Client: The target is 2-dehydro-3-deoxy-phosphogluconate aldolase from Lentisphaerota.

Target sequence: MSDCTFAGQLAKYKIIPVLVLNDIESGLKRCELLCKNGLPVAEITFRTAAAEEIIRAASKEFPEMFLGAGTILNTADLHRAFDAGAKFAVAPGFNPTIVKEAMANRFLFAPGICTPSEIEQAYELGCRFFKFFPAEAAGGVKMLKAIAAPYKHLGIQFMPTGGVTLENAAEWLTLEEVAAAGGTWLNKADAEGIRKAAELAKTL

Starting minibinder: MPTPEQRQRHRRKALEVVDEAEAAYEANGGRLPSDAELAAYLRRIEEAYEGHTEDVMIFLRQFAFGSPLVAGLLEVALRQQ

In silico complex, binder last:
Amino acid sequence: MSDCTFAGQLAKYKIIPVLVLNDIESGLKRCELLCKNGLPVAEITFRTAAAEEIIRAASKEFPEMFLGAGTILNTADLHRAFDAGAKFAVAPGFNPTIVKEAMANRFLFAPGICTPSEIEQAYELGCRFFKFFPAEAAGGVKMLKAIAAPYKHLGIQFMPTGGVTLENAAEWLTLEEVAAAGGTWLNKADAEGIRKAAELAKTL
Amino acid sequence: MPTPEQRQRHRRKALEVVDEAEAAYEANGGRLPSDAELAAYLRRIEEAYEGHTEDVMIFLRQFAFGSPLVAGLLEVALRQQ
């Protein structure tokens, strides 16, 4: 997998913390903890009012962190995230309006999918890397393998998110079509928990 | 402080500079321009952003991951700080 692609960048880390953060002070502490413990990567979800300003502060404080935005549901939030310094963005679903806006601005963006139709429509727009969401509830590894099989010749990469844990991450990450996995458990993990995730990622 | 509309304009103008530089980079067999040439492109990007240095750095960091040319611009920008 090329290091020059969005999927290739996330594949360097394998496990991508999914963060829900309420204020700048705690957000910066969480980012610092991640960076110091071997996982200088995260998506900060736009589920709280603070997300934009946390990204702005963290991008300045930790410029080497591969920090992105999650839960981007409209083009205004897409622009707010990138103007604040996000290096990538993701969404739980596939909204063609957001995809087109990201392409027009050369933003790194991955829509979410869980059906063949969503894969085909996003692919037609130029997407090659998709969030598979909600990963376990949609049917887990078996489901992803089944919906990806007809498209293996197209070089598509996936990031399963939702129900991925330290215990099952290897099952996901050993799949050829999986570049990275979203780790919601890392929102609350302590330093040891983060180091365990980083160590697992290095073995894969 | 730039408005969202101003930032979008700044980005568009800066991307025009990057497009030109990337085309020249590819035409030159993937050889990076000299530091002097990179500095000249960087000055044009700074002009596009109307002196908003933080926005220039955000822009360069965002595009460096997918472009050896932009990674070179970022290195020049960091040395100038």

Consultant: All the structures here are computer models, and every effect on binding is predicted from them rather than measured.

Client: The first variant is Q62R, in the binder's helix 3. Q62 hydrogen-bonds to the backbone of target F82 and A86. Is the mutation predicted to be harmful or helpful?

Consultant: Very harmful, apparently. With R62, the binder has no reliable modelled placement on the target. Arginine is probably too long to replace an amide that fits against the backbone. The starting design remains the current lead.

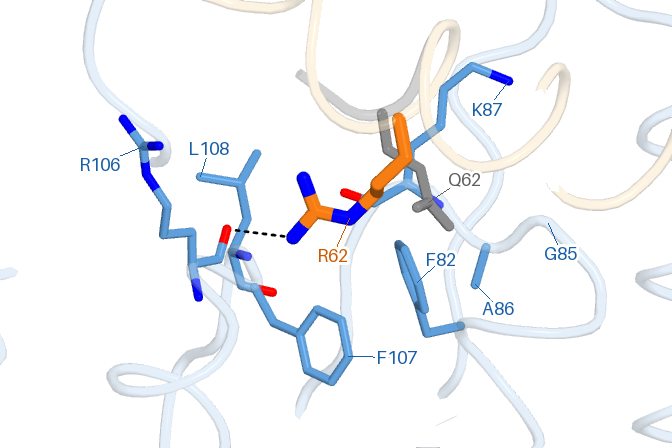
Q62R near target F82, A86 and K87, with the old side chain in gray, the new one in orange and target residues in blue. Each close-up shows one of several predicted models, with close polar atoms joined by dashes; only those that persist from model to model count as bonds in the text.

Client: In binder helix 1, R11 forms a salt bridge with target D83 and rests against target F107. In predicted binding, is R11I an improvement or a regression over the current lead?

Consultant: A large regression, so R11 stays. No convincing bound arrangement emerges. A short, branched hydrocarbon presumably lacks the reach and charged tip that suit this site.

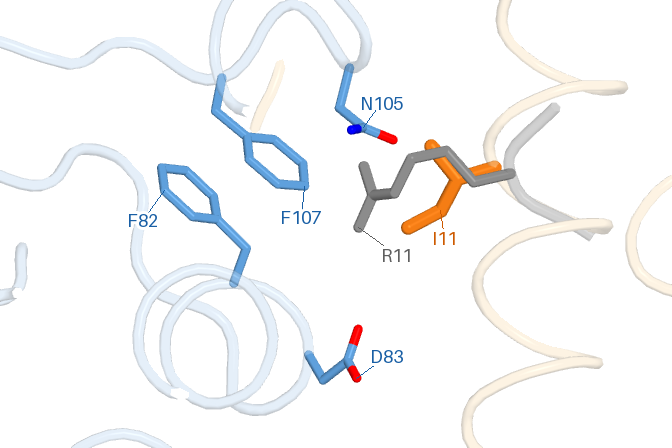
R11I with target D83, N105 and F107.

Client: Binder Q8, also in helix 1, lies against target H79. Does Q8L leave predicted binding intact?

Consultant: Yes, essentially untouched, and the current lead stands. Leucine only grazes target H79 and N105, which suggests that glutamine's closer contact contributes little.

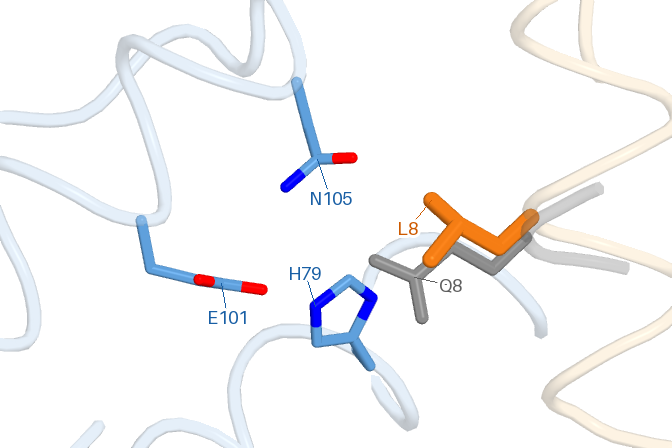
Q8L beside target H79 and N105.

Client: G66, in a binder loop, makes only faint contact with target C4. Does G66T help or hurt in the predictions?

Consultant: It helps, and this variant becomes the current lead. Threonine packs against target C4, while binder Q62 gains contact with target K87. The likely explanation is that a small side chain fills space that glycine leaves empty, and it may also steady the loop.

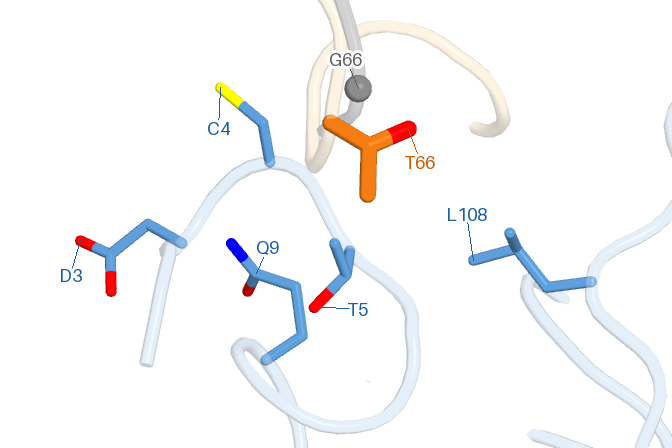
G66T with target C4, T5 and L108.

Client: With T66 in place, how is predicted binding affected by Q8I, where the binder's glutamine meets target H79?

Consultant: It isn't, really, so Q8 stays. Isoleucine also sits against H79, so that contact does not seem to need a polar side chain.

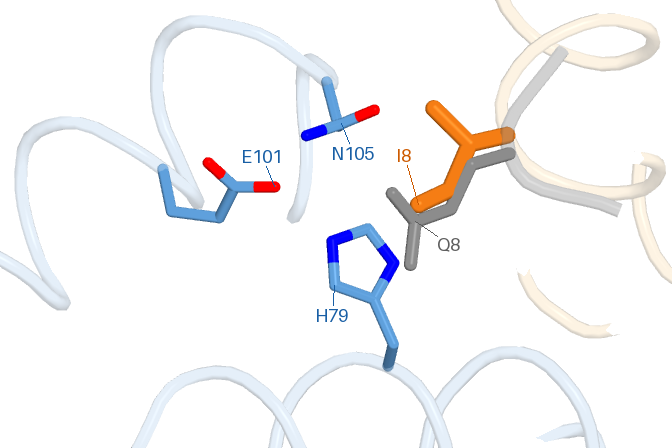
Q8I near target H79, E101 and N105.

Client: The binder's loop residue F65 packs against target Q9, F66 and K87, with a backbone hydrogen bond to that Q9. Would you expect F65I to make a better or a worse binder?

Consultant: Neither; it is predicted to stay comparable and is not adopted. Isoleucine keeps those contacts and adds target L108. Elsewhere, binder R11 trades its bond to the target N105 backbone for one to that side chain and a salt bridge with target D83, and binder Q62 loses its packing with target K87. Hydrophobic bulk seems to suffice at 65, even without a ring.

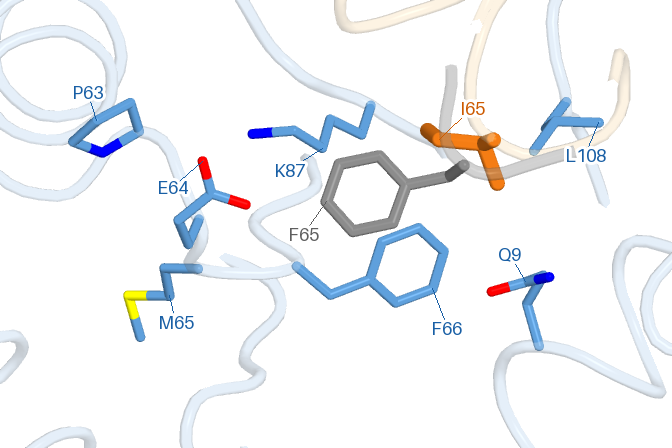
F65I among target Q9, F66, K87 and L108.

Client: Binder Q62 now touches target K87 as well as bonding to the backbone of target F82 and A86. Does Q62H look harmful or helpful?

Consultant: Very harmful, by the prediction, so it is dropped. Histidine packs against target F82, F107 and L108 and bonds instead to the backbone of target K87 and R106. Binder R11 switches from target N105 to H79 and D83, and binder L15 loses contact with target R106. The new bonds apparently cannot replace glutamine's particular geometry.

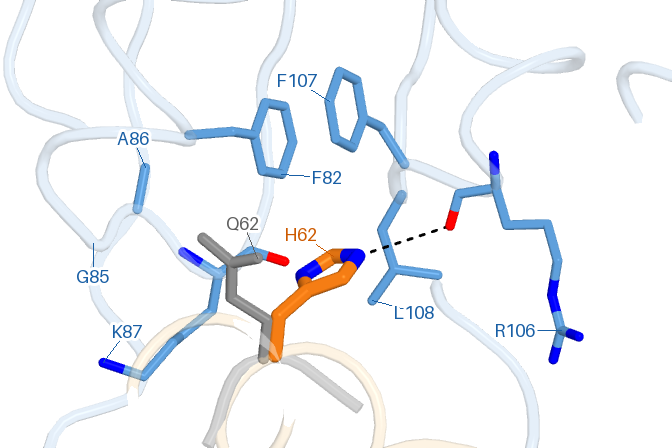
Q62H with target F82, K87, R106, F107 and L108.

Client: F63, in binder helix 3, leans on target R106. Is F63L a predicted improvement or a regression?

Consultant: An improvement, making G66T+F63L the current lead. Leucine only brushes R106, and binder Q62 shifts its packing from target K87 to F82. The smaller residue may let its neighbor settle better, though the contacts alone do not clearly explain the gain.

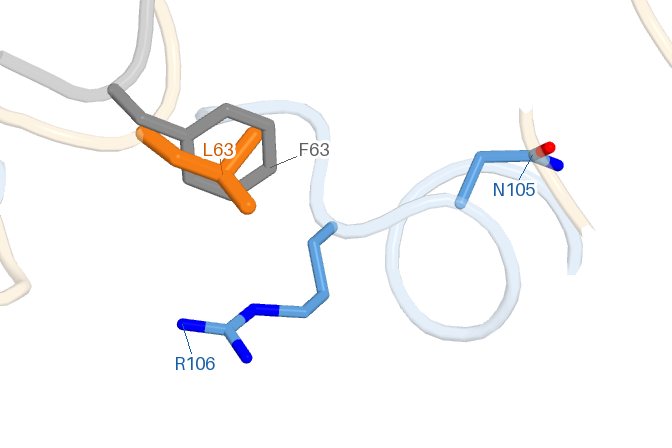
F63L beside target N105 and R106.

Client: Q8R puts a positive charge where the binder's glutamine touches target H79. Does it leave modelled binding intact?

Consultant: Yes, about the same, and the current lead is unchanged. Arginine lies against H79 too. With polar, hydrophobic and charged residues performing alike, this position looks permissive.

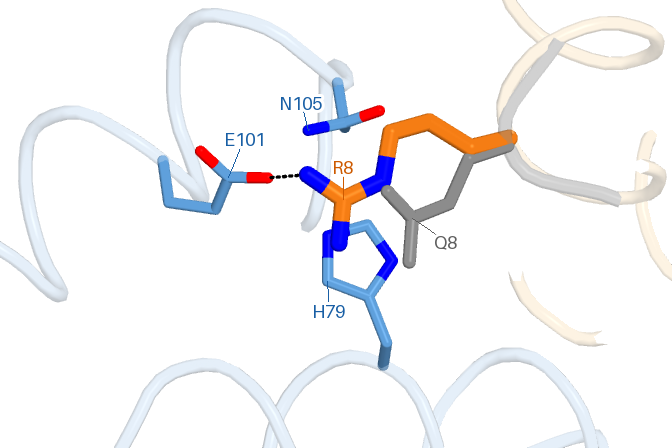
Q8R with target H79, E101 and N105.

Client: Binder Q62 still bonds to the backbone of target F82 and A86, and now packs against F82. Is Q62V expected to help or hurt?

Consultant: It hurts badly in the prediction and is set aside. Valine contacts target F82 and G85, but its side chain cannot hydrogen-bond, which is probably the main cost. Binder I58 also shifts from target G85 to D83, and binder T66 loses contact with target T5.

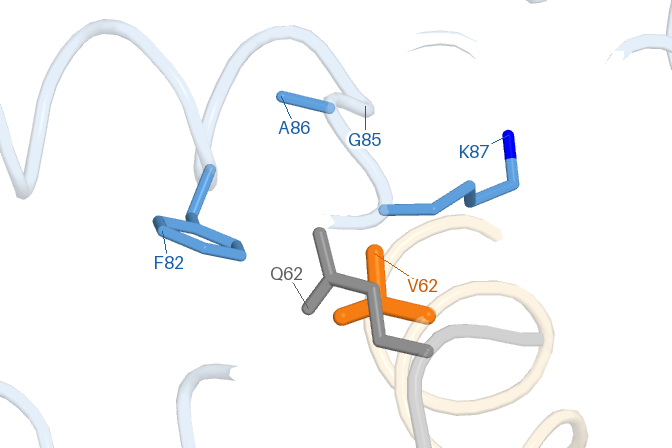
Q62V near target F82, G85 and A86.

Client: In the current lead, R61 of helix 3 just skims target P63 and K87. How does R61K affect computed binding?

Consultant: Hardly at all, so R61 stays. Lysine retains a glancing contact with K87, and binder R11 gains packing against target N105. Exchanging one positive residue for another probably matters little at such a loose contact.

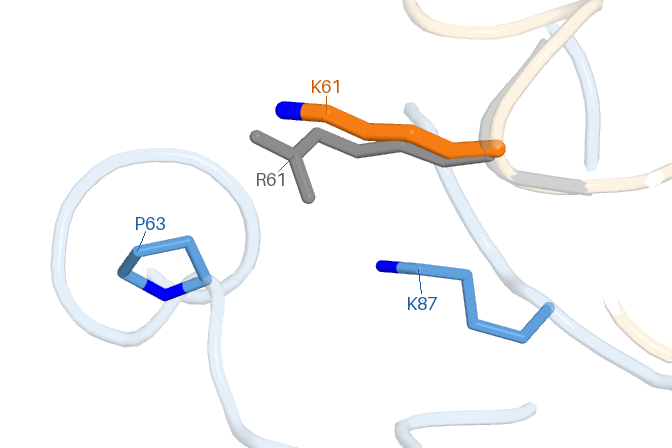
R61K with target P63 and K87.

Client: Binder R11 now hydrogen-bonds to the backbone of target N105 and rests on target F107. Does R11T make for a better or a worse binder?

Consultant: A worse one, the prediction says, and it is not kept. Threonine scarcely reaches N105, and binder Q62 moves its packing from target F82 back to K87. Threonine is polar, but seems too short to span the gap.

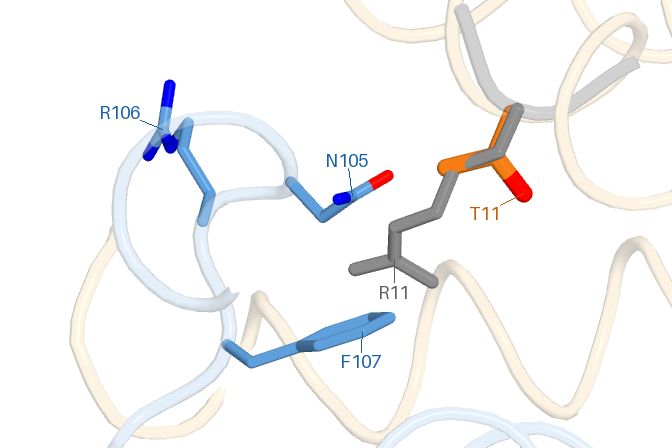
R11T beside target N105 and F107.

Client: E54, in binder helix 3, forms a salt bridge with target K60. Is E54D harmful or helpful in the model?

Consultant: Neither, apparently, and E54 stays. The shorter aspartate makes no lasting contact with the target. That suggests the bridge is worth little, as is common when water competes for charged groups.

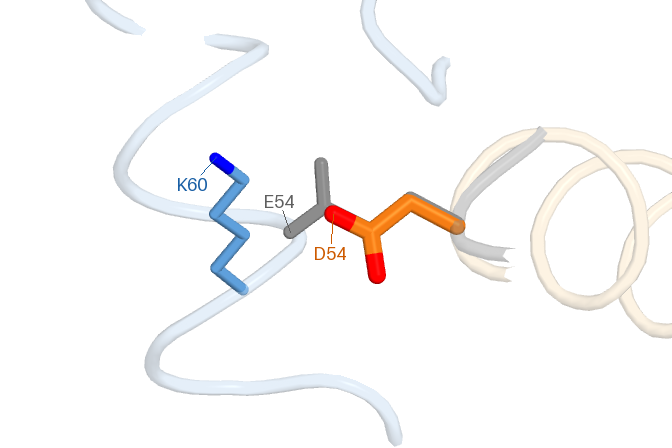
E54D with target K60.

Client: Q62T puts a hydroxyl-bearing residue where the binder's amide bonds to the backbone of target F82 and A86. In predicted binding, is that an improvement or a regression?

Consultant: A regression, so Q62 is retained. Threonine makes only marginal contact with target G85, A86 and K87. Being able to hydrogen-bond seems insufficient without glutamine's reach and shape.

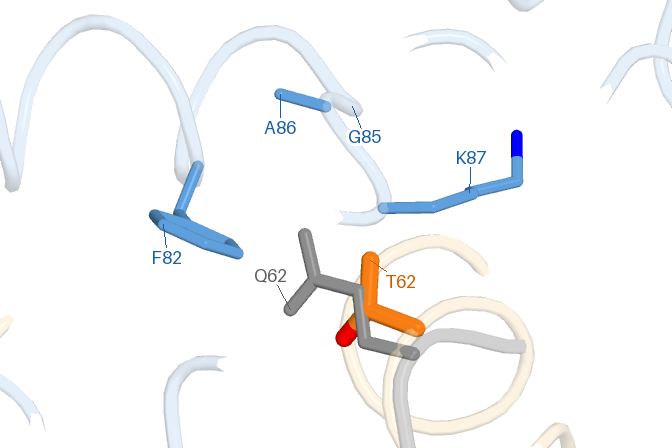
Q62T near target G85, A86 and K87.

Client: R61M removes the charge where the binder's arginine lightly touches target P63 and K87. Does it leave predicted binding intact?

Consultant: Yes, essentially unchanged, and the current lead stands. Methionine has no persistent contact with the target, while binder R11 gains packing against target N105. Neither the charge nor the light contacts at 61 appear to be needed.

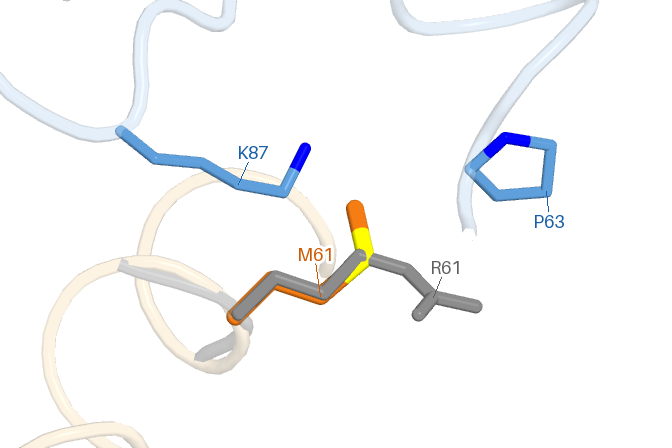
R61M beside target P63 and K87.

Client: I58, in binder helix 3, sits against target G85. Does I58F help or hurt?

Consultant: It is predicted to hurt severely, and I58 stays. The ring spreads over target F82, D83 and G85, and binder R7 gains a salt bridge with that D83. However, binder E54 loses its bridge to target K60, and binder Q62 no longer packs against F82. The extra bulk may wedge the helix out of position.

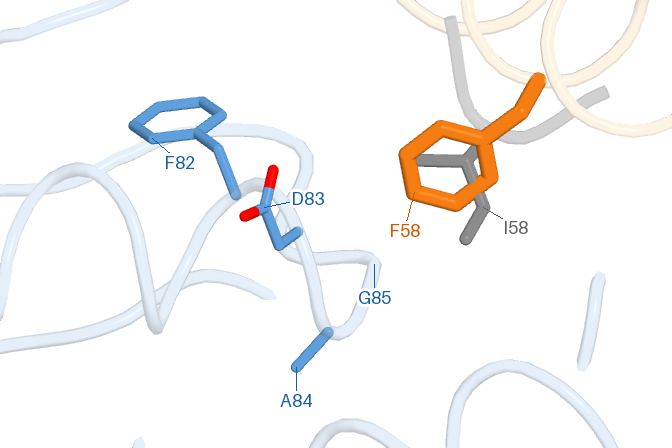
I58F with target F82, D83 and G85.

Client: R11Y replaces the binder arginine that bonds to the backbone of target N105 and lies against target F107. How is modelled binding affected?

Consultant: Negatively, so R11 is kept. Tyrosine preserves both contacts and adds packing against N105, and binder R7 forms a salt bridge with target D83. But binder I58 loses its packing with target G85, as does binder Q62 with target F82. Reach alone seems insufficient: a rigid, uncharged ring may seat the binder less well than flexible, charged arginine.

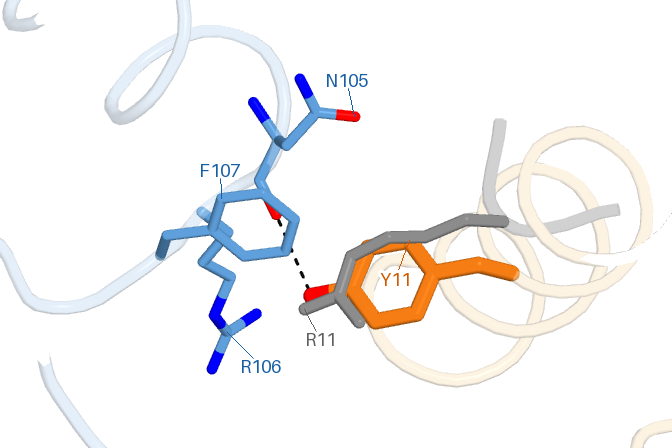
R11Y near target N105, R106 and F107.

Client: Which design comes out best overall?

Consultant: G66T+F63L, which is predicted to bind far better than the starting design and has a confidently modelled interface.

Final sequence: MPTPEQRQRHRRKALEVVDEAEAAYEANGGRLPSDAELAAYLRRIEEAYEGHTEDVMIFLRQLAFTSPLVAGLLEVALRQQ

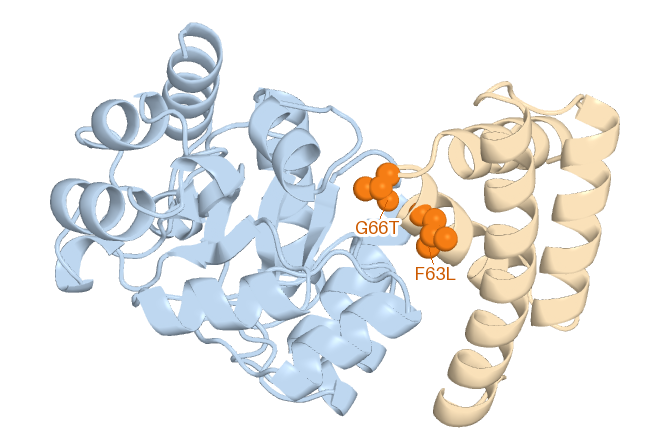
The whole final complex, with the target in pale blue, the binder in pale orange and the side chains from G66T+F63L as orange spheres.

Client: What does this target want from a binder?

Consultant: The predictions favor glutamine at binder position 62, bonding to the backbone of target F82 and A86, and arginine at 11, reaching target N105 and F107. Every replacement tried at either position does worse. They also favor isoleucine over phenylalanine at 58, against target G85, leucine over phenylalanine at 63, and threonine over glycine at 66, where it meets target C4, T5 and L108. At 65, either hydrophobic residue tried serves against target Q9, F66 and K87.

Binder positions 8, 54 and 61 tolerate the mutations tried. Binder L15 packs against target N105 and R106, and binder D19 and E22 form salt bridges with that R106, but no variant tests their importance. The predictions argue against giving up the amide at 62, placing a short or aromatic residue at 11, or crowding 58 with a ring, even when the new side chain touches more of the target.